# Reshaping a nanobody against YlqD

Our target is the YlqD protein of Bacillus taeanensis: MCGGEHLKIIKAVLVKRVLTEKSKETMLTSFESERNKLNLACKQLEFEKRKVLKRQPNQYDVVINRFEEELNSRRKRIEQLEFEIEQLQILPLGTELQAKKIQAIEEVEIGDDWERLTAPSEIIIKDGIVVEIR

Our starting nanobody, numbered sequentially along its chain, is: QVQLQESGGGLVQAGGSLRLSCAASGRTFSNYVMGWFRQAPGKEREFVAAVGLSGGSTYNADSVKGRFTISRDNAKNTVSLQMNSLKPEDTAVYYCAATLFGPDEEDDYAYWGQGTQVTVSS

In silico complex, binder last:
């Protein structure tokens, strides 16, 4: 009959991805695809804005402000993507890019090194495979 | 591995200008995206501007676009923030920071300076 004297804590884990030729190409394709979709969305919003203004000319200021808010949000994301694409093309291969933070459960026992137990761990992924745990 | 030190903060009247500087020490300064963040009293820290590895690409928060200009000098290992048309709401502690990717996610920035106070009076 095992007793329940074990104490567990939640520990932060940083997931990092190694920049390889493969992952760089995948990331660039994804960023470029998102940028293209946003550019198309901006064109569609401009067209729809003109249609609504023709139909509701007495609401010009309200219609303009609403569409410009949506357009500016998408233009901002396009600027972010252009910045990210440029940096990704320059970054050296082997760079460890932070992908996300996750949580792990770790068991606490008498005698454990508290600083080691509570320090964030890192998981390094290369082309989908865990290659290092720190 | 990268140590950052801000300078150039101070008190300035609304409509005035101020230039912040950040000195970086470390052999890999040119491998980092450099950014400025700020934190006003009682508010969360927010992104201000970032400059890419080569110094050609910049990215600015909407609240400072057209008024602030970020630049870098890789030969001198410095990054600067030229702040024009200052407003009282620009009052904050300004932090220099470095990341490998960016541009505007605070959690992506690994290295931080201690901050420099900017106060804009009306």
């Amino acid at each position: 009959m095992c007793g329940g004297e074990h104490l567990k804590i939640i520990k932060a884990v940083l997931v990092k991805r190694v920049l390889t030729e493969k992952s760089k190409e995948t990331m660039l394709t994804s960023f470029e695809s998102e940028r293209n979709k946003l550019n198309l969305a901006c064109k569609q919003l401009e067209f729809e804005k003109r249609k609504v203004l023709k139909r509701q000319p007495n609401q010009y200021d309200v219609v303009i402000n609403r569409f410009e808010e949506e357009l500016n949000s998408r233009r901002k994301r396009i600027e972010q993507l252009e910045f990210e694409i440029e940096q990704l093309q320059i970054l050296p291969l082997g760079t460890e890019l932070q992908a996300k933070k996750i949580q792990a459960i770790e068991e606490v026992e008498i005698g454990d090194d508290w600083e080691r137990l509570t320090a964030p761990s890192e998981i390094i992924i290369k082309d989908g495979i865990v290659v290092e745990i720190r | 591995q990268v140590q950052l030190q801000e300078s150039g903060g101070g008190l300035v009247q609304a409509g005035g200008s101020l230039r912040l500087s950040c000195a970086a020490s470390g052999r890999t300064f040119s491998n980092y995206v450099m950014g400025w963040f700020r934190q006003a009293p009682g508010k969360e820290r927010e992104f201000v501007a970032a400059v890419g590895l080569s110094g050609g690409s910049t990215y600015n928060a909407d609240s400072v676009k057209g008024r602030f200009t970020i630049s870098r000098d890789n030969a001198k290992n410095t990054v600067s923030l030229q702040m024009n048309s200052l407003k009282p709401e620009d009052t904050a502690v300004y932090y220099c920071a470095a990341t490998l990717f960016g541009p505007d996610e605070e959690d992506d920035y690994a290295y931080w300076g201690q901050g420099t106070q900017v106060t804009v009076s009306s």

Every structure and binding outcome here is computed, and none is measured.

## 1. S57R

We begin in the binder's CDR2, where Ser57 rests against target Phe83 and hydrogen-bonds to Glu86. In silico, S57R should raise affinity. The arginine keeps the Phe83 contact and forms salt bridges with target Glu82 and Glu86, so a long, positive side chain probably suits this acidic stretch of helix. This mutant becomes the parent.

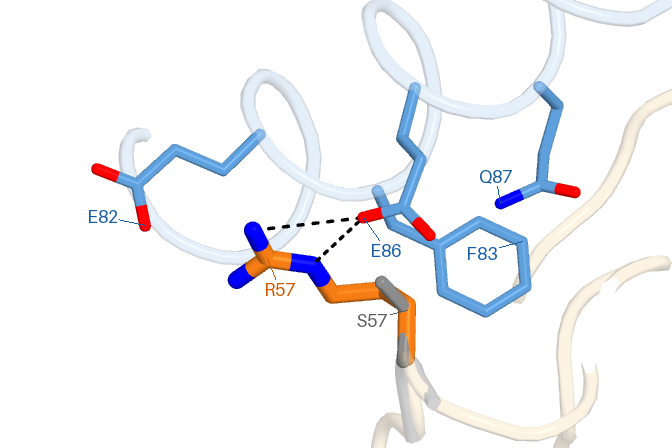
S57R beside target Glu82, Phe83 and Glu86, with the old side chain gray, the new one orange and target residues blue. Dashes in these pictures mark polar contacts in a single prediction; the text counts only contacts that most of the models share.

## 2. G52N+G55S

Binder Gly52 only grazes target Phe83 and Gln87, and Gly55 has no steady partner. Predicted binding with G52N+G55S improves. Asn52 now lies against Phe83 and Ser55 hydrogen-bonds to target Glu86. Binder Gly102 gains a backbone hydrogen bond to Gln87, while binder Leu53 loses its own. Small polar side chains may fill unused space, though we cannot credit either alone. We carry both forward in the new parent.

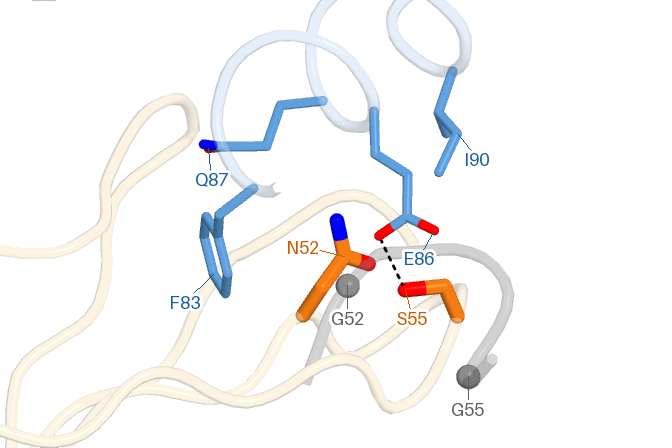
G52N+G55S with target Phe83, Glu86, Gln87 and Ile90.

## 3. T28I+Y32M

In CDR1, neither Thr28 nor Tyr32 steadily touches the target. In this mutant, the modelled interaction is greatly weakened, and no reliable pose emerges. The interface contacts do not explain why.

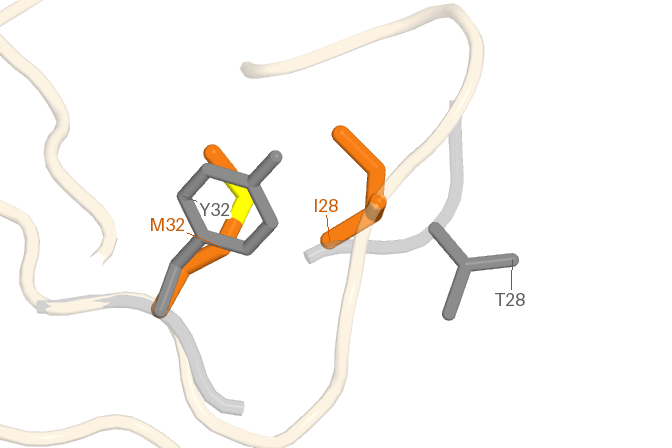
T28I+Y32M overlaid on the parent's pose, with no target residue near enough to draw.

## 4. N52D+Y59K+D108E

Binder Asn52 touches target Phe83, Tyr59 lies across target Lys76, Glu79, Gln80 and Phe83, and Asp108 skims target Gln98 and Ala99. Computed binding after these mutations deteriorates sharply. We have no trustworthy pose to inspect, but losing the broad tyrosine contact is one plausible cause.

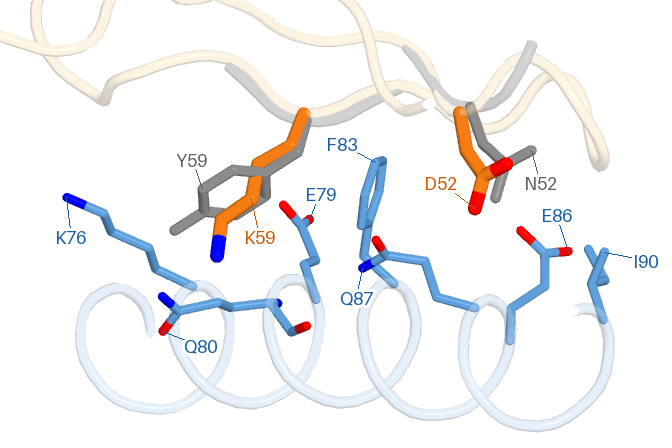
Y59K and N52D on the parent's pose, near target Lys76, Glu79, Phe83 and Glu86.

## 5. A50M+T58Y

Ala50 and Thr58, both in CDR2, just brush target Phe83. In silico, enlarging them should lower affinity a great deal. The binder finds no convincing placement, perhaps because one or both side chains crowd the loop.

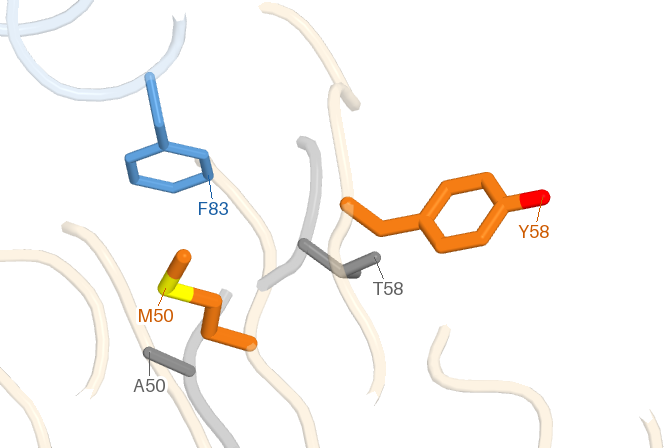
A50M+T58Y beside target Phe83.

## 6. A50E+F101W

Binder Ala50 sits at the edge of target Phe83, while Phe101 in CDR3 nestles among target Met27, Phe31, Glu84, Gln87, Leu88 and Leu97. Predicted binding with this pair worsens greatly, leaving the pose uncertain. Tryptophan may be too large for that mostly hydrophobic pocket, or the glutamate may bury a charge.

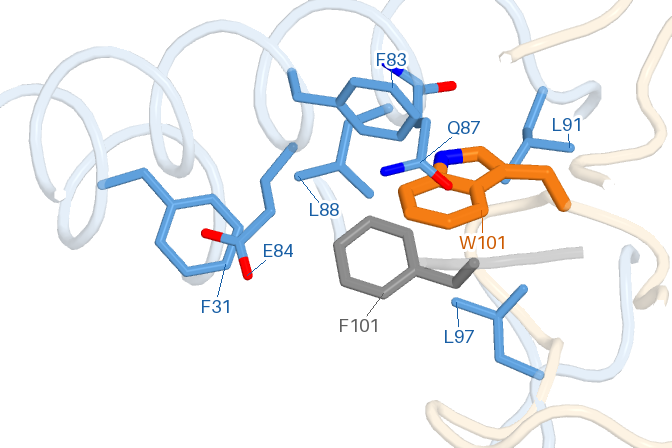
F101W on the parent's pose, among target Phe31, Leu88, Leu91 and Leu97.

## 7. G102D

Binder Gly102 makes a backbone hydrogen bond with target Gln87. In the G102D mutant, the computed interaction is severely weakened, with no dependable pose. The loop may need glycine's flexibility, or target Glu84 may repel the aspartate.

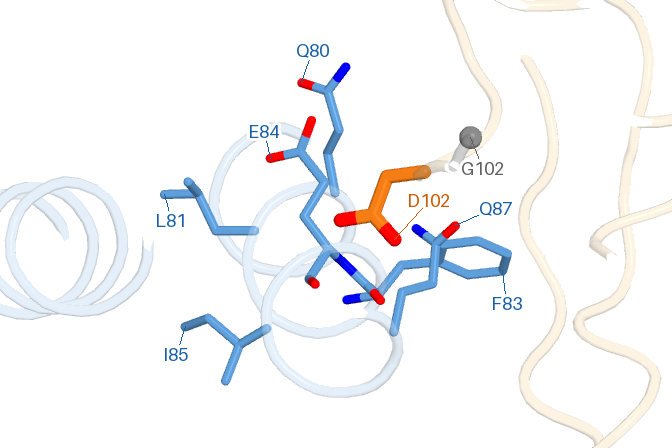
G102D on the parent's pose, near target Gln80, Phe83, Glu84 and Gln87.

## 8. N52K

We return to binder Asn52, which leans on target Phe83. Modelled binding after N52K deteriorates sharply, and the placement becomes unclear. Lysine may be too long for this spot, even with acidic target residues nearby.

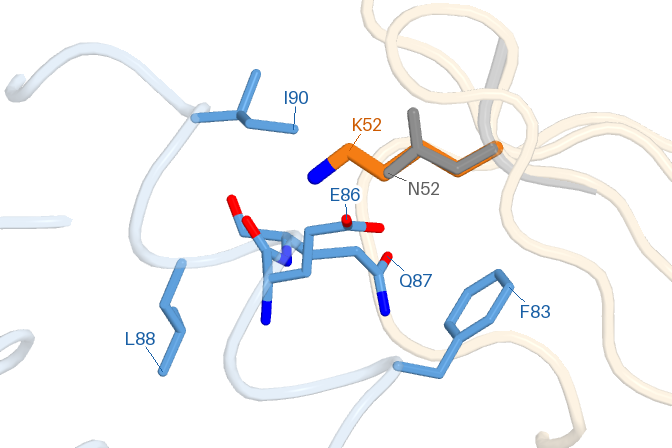
N52K on the parent's pose, near target Phe83, Glu86 and Gln87.

## 9. F101K

Now binder Phe101 changes alone, in its pocket lined by target Met27, Phe31, Leu88 and Leu97. In silico, F101K should lower affinity. Lysine retains Leu97 and hydrogen-bonds to the backbone of target Gln98, but gives up the rest of the pocket. A polar contact apparently cannot repay the lost hydrophobic packing.

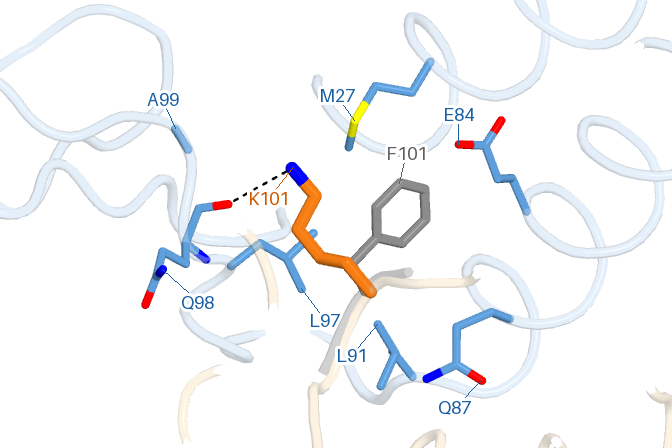
F101K with target Met27, Leu91, Leu97 and Gln98.

## 10. V33M+F101W

Val33 in CDR1 touches target Phe83 and Gln87, and binder Phe101 fills the pocket. Predicted binding with both enlarged worsens greatly, and no pose is credible. Tryptophan is again a suspect, although we have not seen it alone.

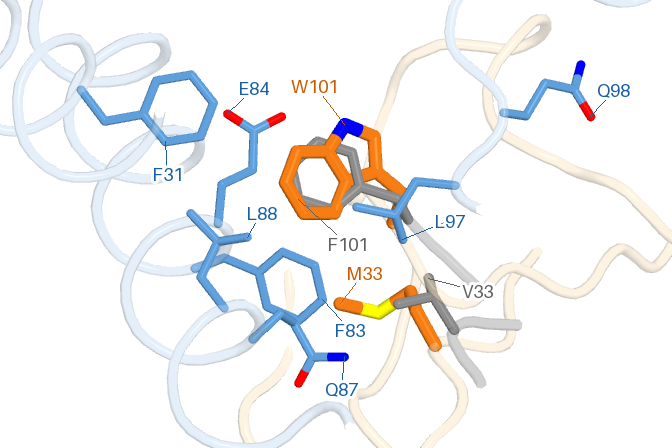
V33M+F101W with target Phe31, Phe83, Gln87 and Leu97.

## 11. N31A+S55F+D108N

Binder Asn31 grazes target Ile90, Leu91 and Pro92, Ser55 hydrogen-bonds to target Glu86, and Asp108 skims target Gln98 and Ala99. In this mutant, the modelled interaction is roughly preserved. Ala31 makes a backbone hydrogen bond to target Gln87, Phe55 lies against Glu86 and Ile90, and Asn108 stays peripheral. New packing may offset the lost serine bond. We keep the existing parent.

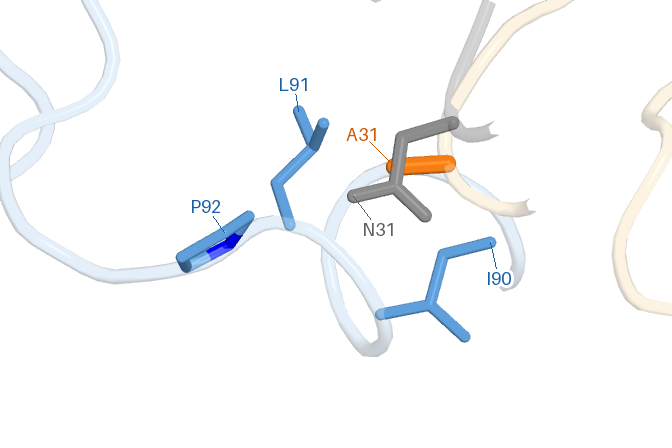
N31A beside target Ile90, Leu91 and Pro92.

## 12. N52R+R57M+Y59V

All these CDR2 residues touch target Phe83. Arg57 also forms a salt bridge with target Glu86, and Tyr59 reaches target Lys76, Glu79 and Gln80. Computed binding after these mutations deteriorates sharply. Arg52 takes over the salt bridge, but Met57 and Val59 retain only Phe83. Relocating the charge seemingly cannot make up for less coverage of the helix.

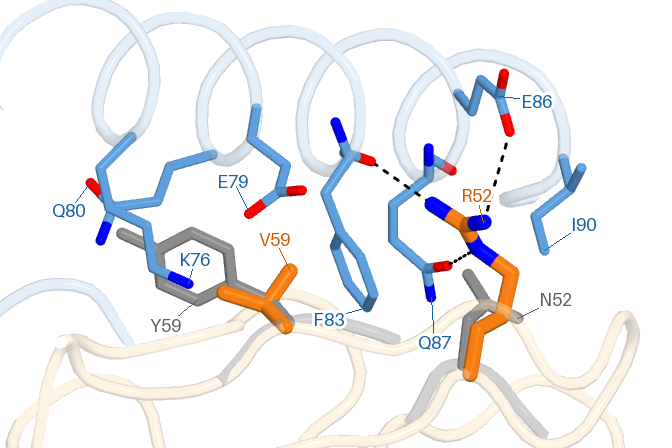
N52R and Y59V with target Lys76, Glu79, Phe83 and Glu86.

## 13. Y59K

Here we isolate binder Tyr59, whose ring spans target Lys76, Glu79, Gln80 and Phe83. In silico, Y59K should lower affinity drastically. No reliable pose remains, which suggests that a flexible charged chain cannot replace the flat ring. This mutation alone could account for mutant 4.

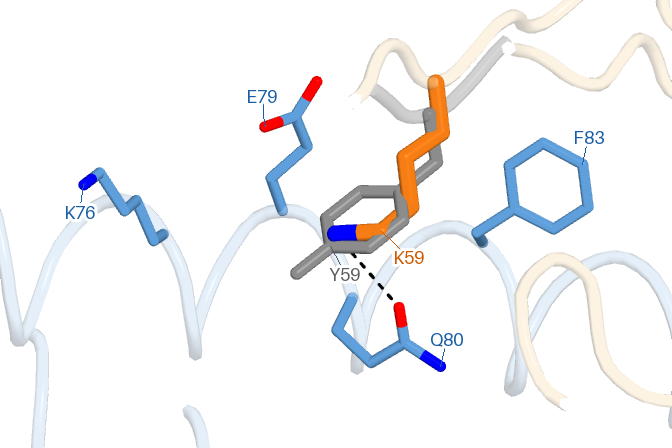
Y59K with target Lys76, Glu79, Gln80 and Phe83.

## 14. R57K+F101M

Binder Arg57 pairs with target Glu86, and binder Phe101 occupies the hydrophobic pocket. Predicted binding with R57K+F101M worsens. Lys57 still touches Glu86 but loses the salt bridge, and Met101 no longer reaches target Met27 or Phe31. Either loss could matter, so shape probably counts alongside charge and hydrophobicity.

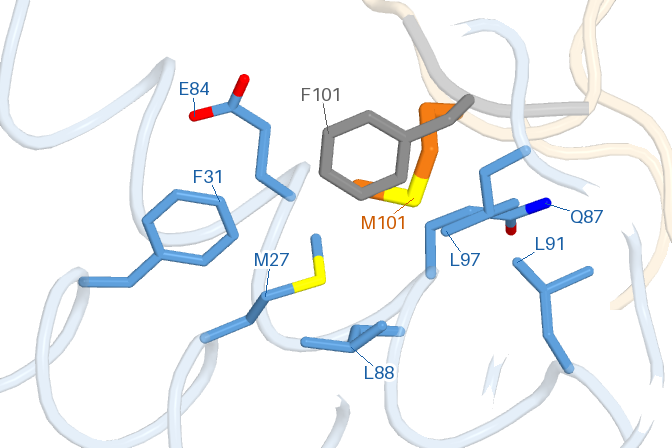
F101M with target Met27, Phe31, Leu88 and Leu97.

## 15. A50D+D104N+Y109R

Binder Asp104 hydrogen-bonds to target Gln80, while Ala50 and Tyr109 brush target Phe83 and Gln98, respectively. In this mutant, the computed interaction is greatly weakened, with no convincing pose. Every mutant replacing Ala50 fares badly, but each carries other mutations, so the cause stays open.

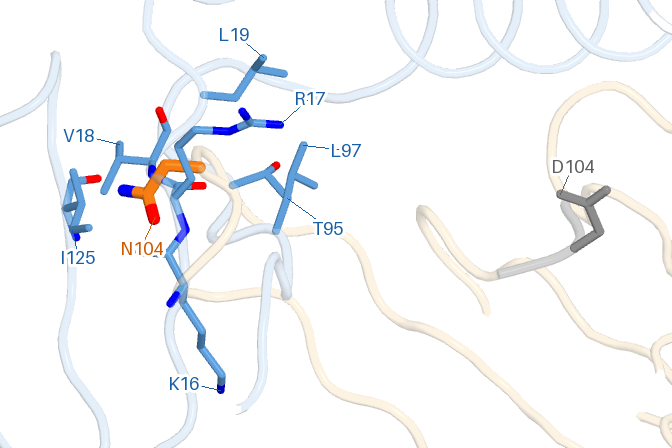
D104N on the parent's pose, with target Lys16, Arg17, Thr95 and Leu97.

## 16. S54A+S55R+P103L

Binder Ser54 touches target Ile90, Ser55 hydrogen-bonds to target Glu86, and Pro103 rests on target Gln80, Phe83 and Glu84. Predicted binding after these mutations improves. Ala54 keeps Ile90, Arg55 lies along Glu86 and Ile90, and Leu103 meets Gln80 and Phe83. Binder Asn31, Asn52 and Tyr59 gain hydrogen bonds to target Gln87, Glu86 and Gln80, respectively, while binder Gly102 loses its bond. The loops may settle more snugly on the helix, though no mutation can take sole credit. We keep all three.

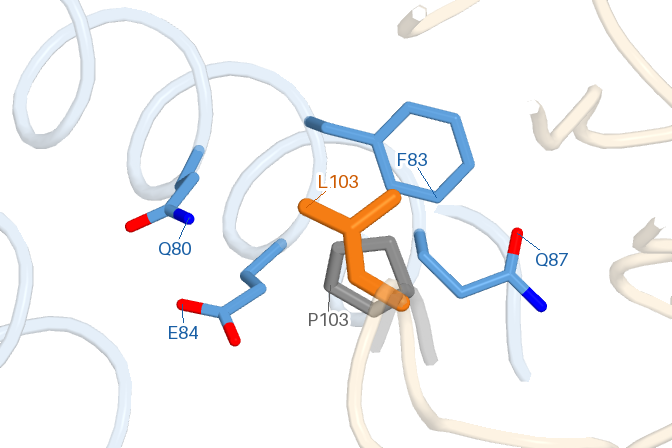
P103L with target Gln80, Phe83, Glu84 and Gln87.

## What the predictions favor

Our best design is mutant 16, which carries G52N+S54A+G55R+S57R+P103L relative to the start. It has a confidently modelled interface and is predicted to bind far better than the starting nanobody.

Its sequence is: QVQLQESGGGLVQAGGSLRLSCAASGRTFSNYVMGWFRQAPGKEREFVAAVNLARGRTYNADSVKGRFTISRDNAKNTVSLQMNSLKPEDTAVYYCAATLFGLDEEDDYAYWGQGTQVTVSS

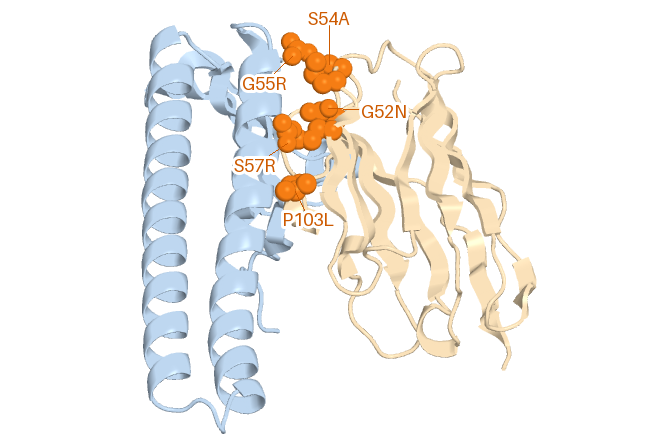
The final complex, with the target pale blue, the binder pale orange and side chains that differ from the start as orange spheres.

So what does YlqD want? The predictions favor aromatic anchors on the binder: Phe101 in the pocket around target Met27, Phe31, Leu88 and Leu97, and Tyr59 along the helix near target Gln80. They also favor binder Arg57 paired with target Glu86, and compact residues, Val33 and Asn52, against target Phe83. Binder Lys65 and Asp104 add polar links to target Glu79 and Gln80. Binder position 55 looks permissive, accepting serine, phenylalanine or arginine in the combinations we see.

The predictions argue against lysine at binder positions 52, 59 and 101, and against aspartate at 102. With less certainty, because the mutations come in groups, they also discourage tryptophan at 101, larger or charged residues at 50, and changing Thr28 and Tyr32 together.